# A nanobody against the toxin CcdB

The site on this alphaproteobacterial CcdB toxin poses a mixed chemical problem. Its arginines call for polar partners, its prolines offer small nonpolar surfaces, and its loops expose backbone that can form hydrogen bonds. A nanobody must accommodate these in a small space.

Target sequence: MATLVIRQFDLHPSPSTSSSADAPLICILQSHYLEAIDTVMVAPLLRAKGKVTATQVAVPVELEGEDYLLDVTLMANIERTSVGRPRGSLLSREYDIRRALDRLFTGF

Starting nanobody: EVQLVESGGGTVQPGGSLRLSCEVSGTISNIVASGWDRQAPGKQRELVATITTGGSTFYADSVKGRFAISRDKDKNTVYLEMNNLKPEDTAVYYCDVEQLGGGRYRRLLSWGQGTQVTVSS

Computed backbone of the complex, before any changes:
Amino acid sequence: MATLVIRQFDLHPSPSTSSSADAPLICILQSHYLEAIDTVMVAPLLRAKGKVTATQVAVPVELEGEDYLLDVTLMANIERTSVGRPRGSLLSREYDIRRALDRLFTGF
Amino acid sequence: EVQLVESGGGTVQPGGSLRLSCEVSGTISNIVASGWDRQAPGKQRELVATITTGGSTFYADSVKGRFAISRDKDKNTVYLEMNNLKPEDTAVYYCDVEQLGGGRYRRLLSWGQGTQVTVSS
């Protein structure tokens, strides 16, 4: 049975229901070309708690009138079976996210 | 366990319209989202649209503005209205549901048998 492709920069519900108030969504960081691996690398979208500013490793995101911060320093590895249906996509922000990841790993 | 029955597929000319239906039955109380995916020959299965039980929707870029997902809670039915159809929309369309299963991190995805949509002149 073919399964739905988990695409890079798509947004999915957080796998933990207890954390949905502060981090309701995760963003897929891993390339969909690596689908044979049983896990995926993700980062949370944290609800903004006050003034939101971009950092070199965090991308401000607005969804449906609410402000979030995509913090790549909080990336985590989760099982593919924990990933639900896509809820959205940050593909339009791919350059900002790639830059944040480059900064995280290279310092530049 | 859920059962999913798709209908409404067929052959249309470019620019035409179709409405797909998916009747959902069985254990439905833990469904949190429903949707449509599609798979064209030689391609991977891709998202078309998602609708949550709260009514939020999400569409693939390739169909946004042309397709509309909706649901009827009373009939446990999910619809996909497809307008301005193009040859690249030719695929088998699958209805699916997302359920919160056992365990803290478990999501269960269930799929129907699919319905063929063909767009050709």
């Amino acid at each position: 049975m073919a399964t739905l492709v988990i695409r890079q920069f798509d947004l999915h519900p957080s796998p933990s229901t207890s954390s949905s108030a502060d981090a309701p969504l995760i963003c897929i960081l891993q390339s969909h070309y690596l689908e044979a691996i049983d896990t995926v690398m993700v980062a949370p979208l944290l609800r903004a708690k006050g003034k939101v500013t971009a950092t070199q490793v965090a991308v401000p995101v607005e969804l449906e009138g609410e402000d979030y911060l995509l913090d790549v320093t909080l990336m985590a590895n989760i099982e593919r079976t924990s990933v639900g249906r896509p809820r959205g996509s940050l593909l339009s922000r791919e350059y900002d996210i790639r830059r944040a990841l480059d900064r995280l790993f290279t310092g530049f | 366990e859920v059962q999913l029955v798709e209908s409404g597929g067929g052959t249309v000319q470019p620019g035409g319209s179709l409405r797909l239906s998916c009747e959902v039955s069985g254990t439905i109380s833990n469904i949190v989202a429903s949707g449509w995916d599609r798979q064209a020959p030689g391609k991977q299965r891709e998202l078309v649209a998602t609708i949550t039980t709260g009514g939020s929707t999400f569409y693939a870029d390739s169909v946004k503005g042309r397709f509309a997902i909706s649901r009827d809670k009373d009939k446990n039915t999910v619809y996909l209205e497809m307008n301005n159809l193009k040859p690249e929309d030719t695929a088998v369309y699958y209805c699916d549901v997302e359920q919160l299963g056992g365990g803290r991190y478990r999501r269960l995805l269930s799929w129907g048998q699919g319905t063929q949509v063909t767009v050709s002149s």

Every structure and outcome here is a computer prediction, not a laboratory measurement. Residues are numbered sequentially along each chain, without an antibody numbering scheme. Each mutant is made from, and compared with, the best design so far, called the incumbent.

## R107F

The binder's R107, in CDR3, rests against target P13, close to the like charge of target R87. Introduced into this binder, R107F is a large predicted setback. The mutant has no reliable placement, so contacts cannot explain the result, but removing the repulsive charge is evidently not enough.

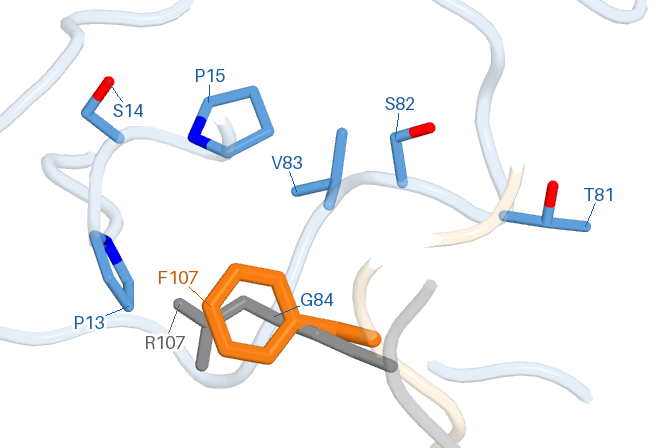
R107F beside target P13–P15 and T81–G84, with the old side chain gray, the new one orange and the target blue. Dashes in these pictures mark polar contacts in a single prediction; only those that persist from model to model count as bonds in the text.

## L100R, R104G, R106G and R107F

R107F now comes with substitutions at binder L100, R104 and R106, none of which holds steady contact with the target. Once all four are made, the binder is expected to grip more tightly, and this mutant becomes the incumbent.

G104 and G106 hydrogen-bond through their backbones to target T17 and P15, respectively, and R100 grazes T17. F107 lies against target P13–P15 and G84. The glycines plausibly let CDR3 approach closely enough to seat the ring, while shedding positive charge near an arginine-bearing site. Their separate contributions are unknown, but phenylalanine's effect depends on its neighbors.

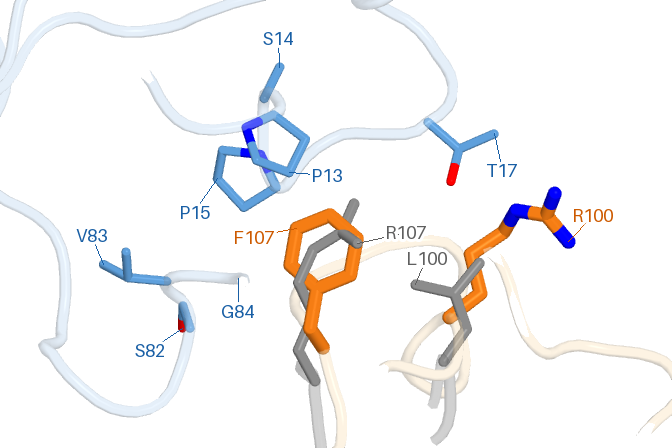
R107F and L100R with target P13–P15, T17 and S82–G84.

## D96H, R100T, G106N and F107Y

Binder D96 forms a salt bridge with target R85, R100 grazes target T17, and G106 and F107 meet the target's P15 loop. The variant behaves in the model as a severely compromised binder, with no dependable pose. Losing the salt bridge or crowding the loop could each be responsible.

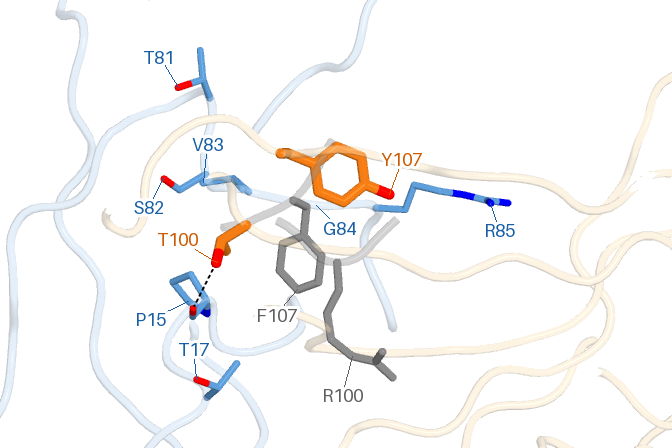
F107Y and R100T near target P15, T17 and T81–R85.

## S34A and L109H

Binder S34, in CDR1, brushes target R85, while L109, in CDR3, brushes target V83 and R85. Together, these substitutions are a predicted improvement for binding, and both enter the incumbent.

A34 remains peripheral, but H109 lies against target L4 and G84 and hydrogen-bonds to the backbone of V83. Binder W111 gains contact with target L4, although some framework contacts with L4 and V5 disappear. Histidine offers both a flat face and a polar edge, making it the likelier contributor, though it is not tested alone.

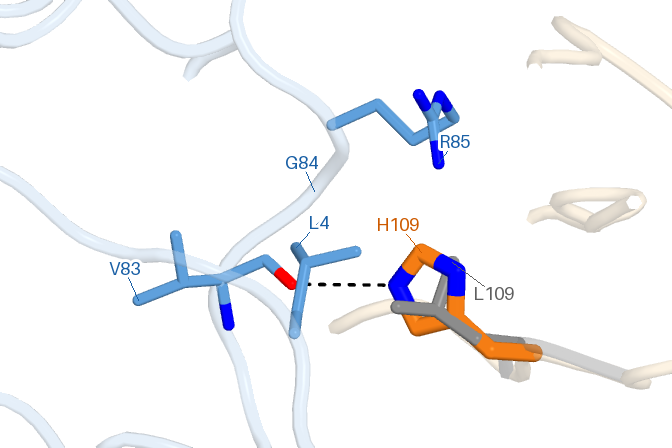
L109H among target L4 and V83–R85.

## S56D, F58L, G104M and Y105H

In the binder's CDR2, S56 skims target E64 and F58 covers target P86–S89. In CDR3, G104 bonds to target T17 and Y105 rests on target P15, S16 and S82. With these substitutions, the predicted grip is far looser than the incumbent's.

D56 and M104 make no lasting contact, L58 no longer reaches target S89, and H105 only grazes target S82. Smaller side chains and lost backbone bonds probably loosen both loops.

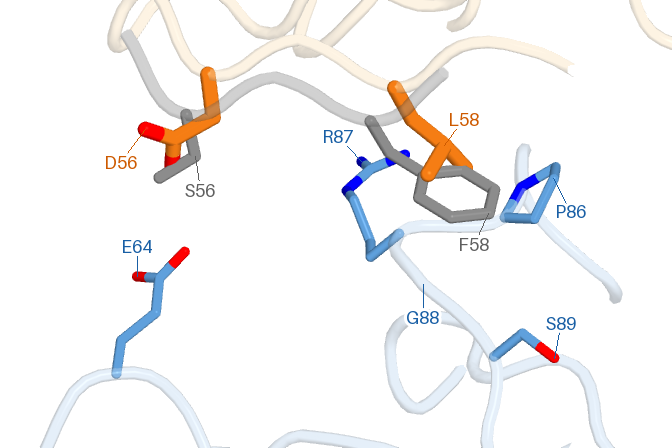
F58L and S56D near target E64 and P86–S89.

## A34I and F107T

Binder A34 lightly contacts target R85, and F107 spans target P13–P15, V83 and G84. This variant is modelled as a much poorer binder and finds no trustworthy pose. Threonine probably cannot cover the ring's footprint, and isoleucine may crowd position 34.

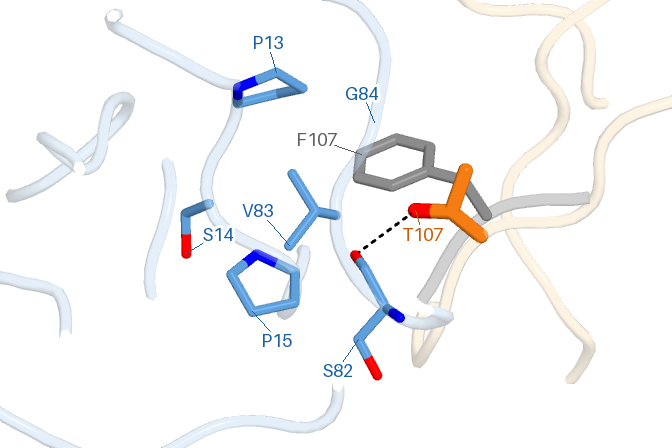
F107T between target P13–P15 and S82–G84.

## T52S, S56M, F58R and F107Y

Binder T52 leans on target R87, S56 skims target E64, and F58 and F107 cover the target's P86 and P15 regions, respectively. Introduced together, the substitutions are a major predicted setback, leaving the pose uncertain. Replacing a ring with a positive charge beside target R87 is one possible cause.

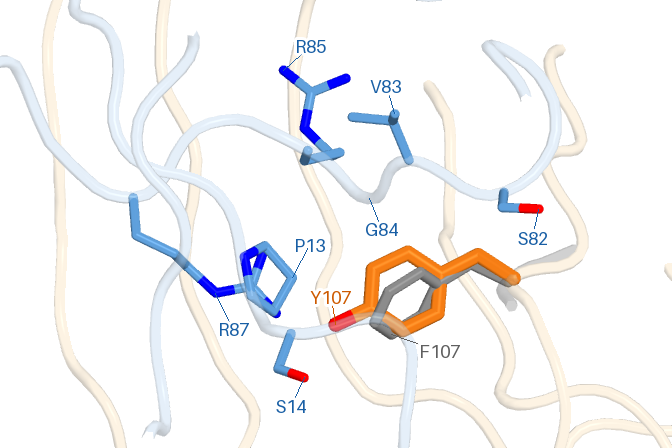
F107Y, laid onto the earlier design's pose, near target P13, S14, S82–R85 and R87.

## G101K

Binder G101, in CDR3, has no persistent target contact. Once G101K is made, the binder is expected to grip about as tightly as the incumbent, which stays in place. The lysine also finds no partner, suggesting that this position faces solvent.

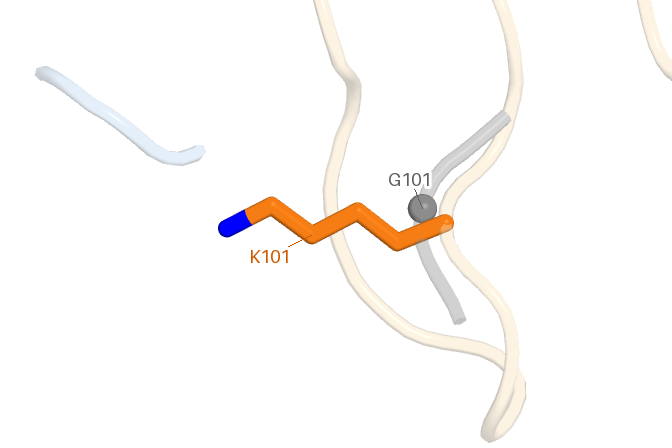
G101K, with no target residue close enough to be drawn.

## A33W, E98P, G104A and Y105M

Binder A33 grazes target R87, while E98 forms a salt bridge with that arginine and bonds to the backbone of target R85. G104 and Y105 hold target P15–T17. The variant behaves as a badly compromised binder in the prediction, with no settled placement. Proline removes the acid and constrains the backbone, which could be costly, but the other substitutions may contribute.

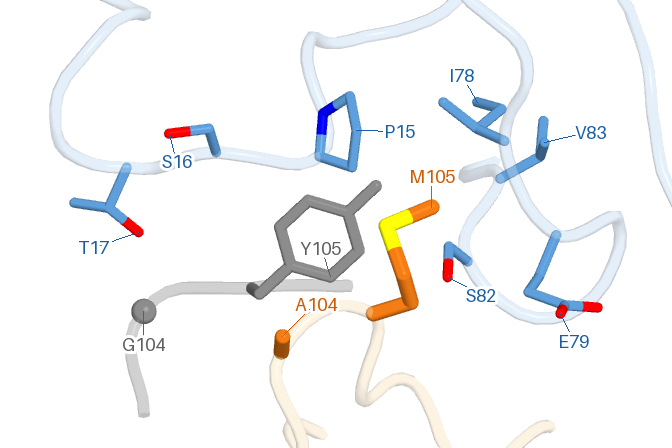
Y105M and G104A, laid onto the earlier design's pose, near target P15–T17, I78 and S82.

## A33S, R100I, G104L and G106Y

Binder A33 grazes target R87, R100 now bonds to the backbone of target S14, and G104 and G106 bond to target T17 and P15. For predicted binding, this set is a large step backward. No convincing pose emerges, perhaps because bulky replacements for the glycines prevent the backbones from meeting.

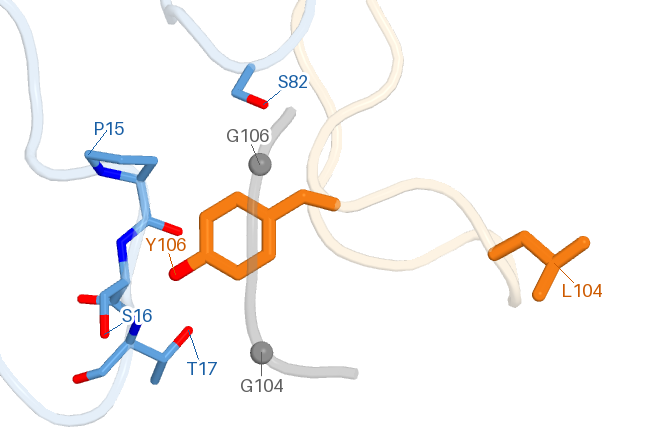
G106Y and G104L, laid onto the earlier design's pose, beside target P15–T17 and S82.

## E98D

Binder E98 contacts target G84 and R85 and reaches R87 with a salt bridge. Once E98D shortens it by a methylene group, the modelled grip is looser than the incumbent's.

Aspartate keeps the G84 and R85 contacts, including the hydrogen bond, but loses the salt bridge. Since the charge is unchanged, this single substitution suggests that reach matters here.

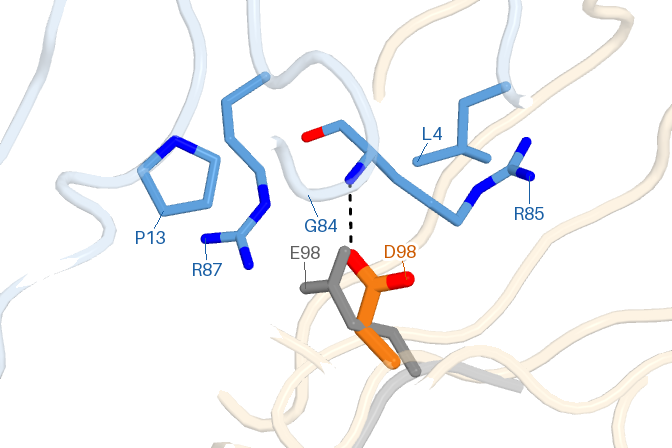
E98D near target L4, P13, G84, R85 and R87.

## T50V, T52E, D96G and Y105F

Binder T50 hydrogen-bonds to target R85 and the P86 backbone, T52 leans on target R87, D96 pairs with R85, and Y105 rests on target P15, S16 and S82. The variant is computed to be a far weaker binder.

E52 gains a salt bridge to target R87, and F105 keeps the ring contacts while adding target I78. However, V50 cannot make threonine's hydrogen bonds, and G96 loses contact altogether. Stripping polar partners from target R85 probably outweighs the gains.

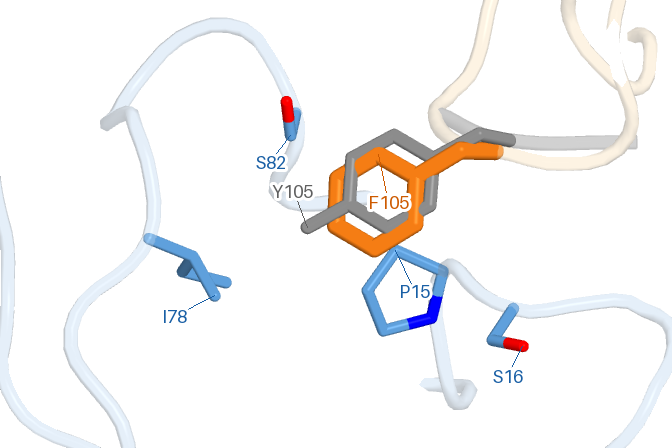
Y105F against target P15, S16, I78 and S82.

## G106N and F107L

Binder G106 bonds to the backbone of target P15, and F107 lies between that loop and target V83 and G84. Introduced into the incumbent, this pair is a severe predicted setback, with no reliable pose. Asparagine may disturb the backbone geometry, or leucine may fit poorly where a flat ring sat.

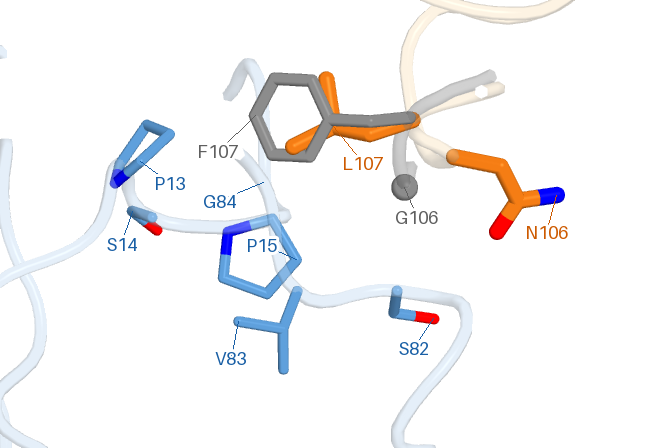
F107L and G106N beside target P13–P15 and S82–G84.

## V32T

Binder V32, in CDR1, makes only glancing contact with target R87. Once V32T is made, the binder is predicted to grip more tightly, and the mutant becomes the incumbent.

T32 is just as peripheral, so its own contacts do not explain the gain. Elsewhere, binder R100 gains a hydrogen bond to target T17 and F107 a backbone bond to target S82, while E98 and Y105 each lose some packing. A subtle shift of CDR3 is a possible reason.

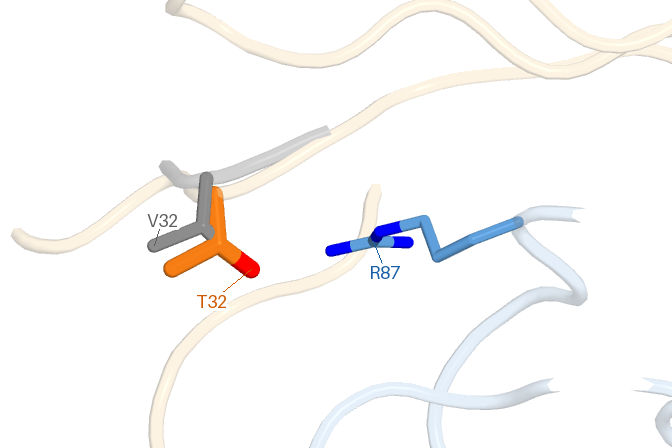
V32T near target R87.

## G35P and D96N

Binder G35 brushes target R85, with which D96 forms its salt bridge. In the model, this variant behaves as a compromised binder.

P35 presses against the arginine and N96 hydrogen-bonds to it, but the charge pairing is gone, as are backbone bonds to it from binder W36 and A49. Neutralizing the acid and distorting the strand are both plausible costs.

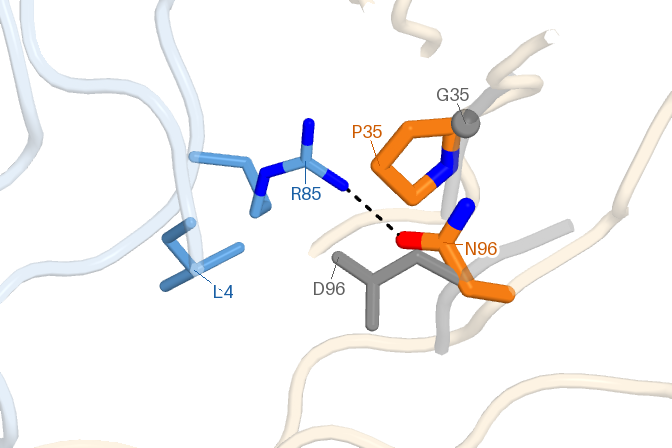
D96N and G35P with target L4 and R85.

## E98Y and F107D

Binder E98 pairs with target R87, and F107 sits between target P13–P15 and S82–G84. These substitutions are a large setback for predicted binding, and the pose is unresolved. Exchanging the places of acid and ring probably leaves the arginine without its partner and puts charge against a largely nonpolar patch.

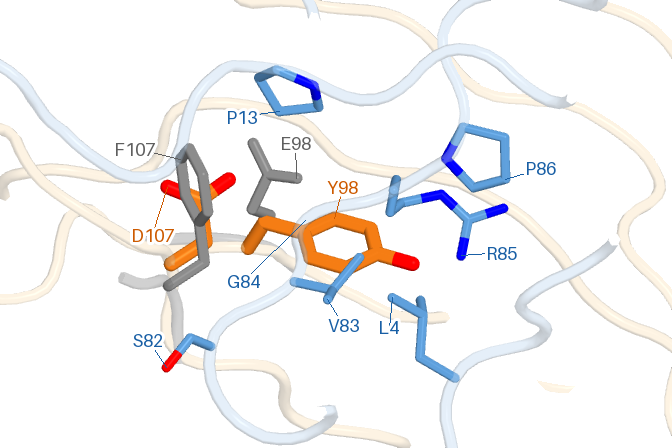
F107D and E98Y, laid onto the earlier design's pose, near target L4, P13 and S82–P86.

## A34S, Y105R, F107Y and H109F

Binder A34 grazes target R85, Y105 and F107 meet the target's P15 loop, and H109 contacts target L4, V83 and G84. Once all four are replaced, the expected grip is much looser than the incumbent's.

S34 stays peripheral and R105 only skims target P15. Y107 bonds to the backbone of target S14 but loses P15, S82 and V83. F109 meets target G84 and R85, losing L4 and the hydrogen bond to V83. The losses probably add up across CDR3.

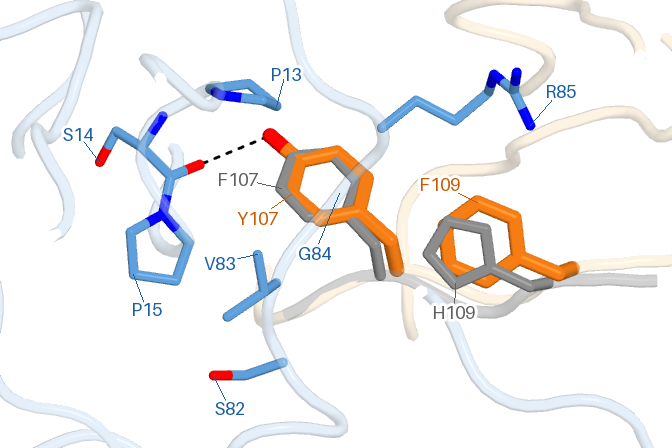
F107Y and H109F among target P13–P15 and S82–R85.

## The resulting design

The best design carries V32T, S34A, L100R, R104G, R106G, R107F and L109H. It is predicted to bind far better than the starting nanobody, with a confidently modelled interface.

Final sequence: EVQLVESGGGTVQPGGSLRLSCEVSGTISNITAAGWDRQAPGKQRELVATITTGGSTFYADSVKGRFAISRDKDKNTVYLEMNNLKPEDTAVYYCDVEQRGGGGYGFLHSWGQGTQVTVSS

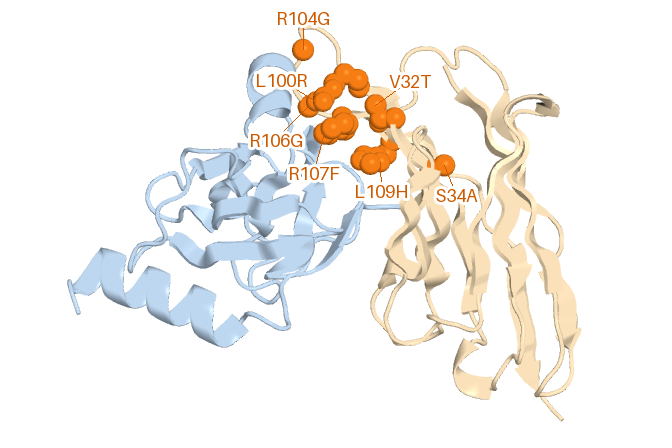
The final complex, with the target pale blue, the binder pale orange and side chains that differ from the start as orange spheres.

## What this target wants

The predictions favor polar partners around the target's arginines. Binder D37, D96 and T50 surround target R85, and position 98 needs glutamate's length to reach target R87. Binder L47 and F58 cover the neighboring target P86.

Along target P13–T17, the models favor glycines at binder positions 104 and 106, which permit close backbone bonding, with an aromatic ring at 105 and hydrogen bonds from R100. Phenylalanine suits 107 in this remodelled loop, though not in the original one. Histidine at 109 ties in target L4 and V83, while threonine at 32 helps for reasons that remain unclear.

The predictions argue against removing or shortening the acids at 96 and 98, enlarging the glycines at 104 and 106, or replacing F58 or F107. Apart from E98D, these warnings rest on combined substitutions, so they identify risky changes without proving the cost of each.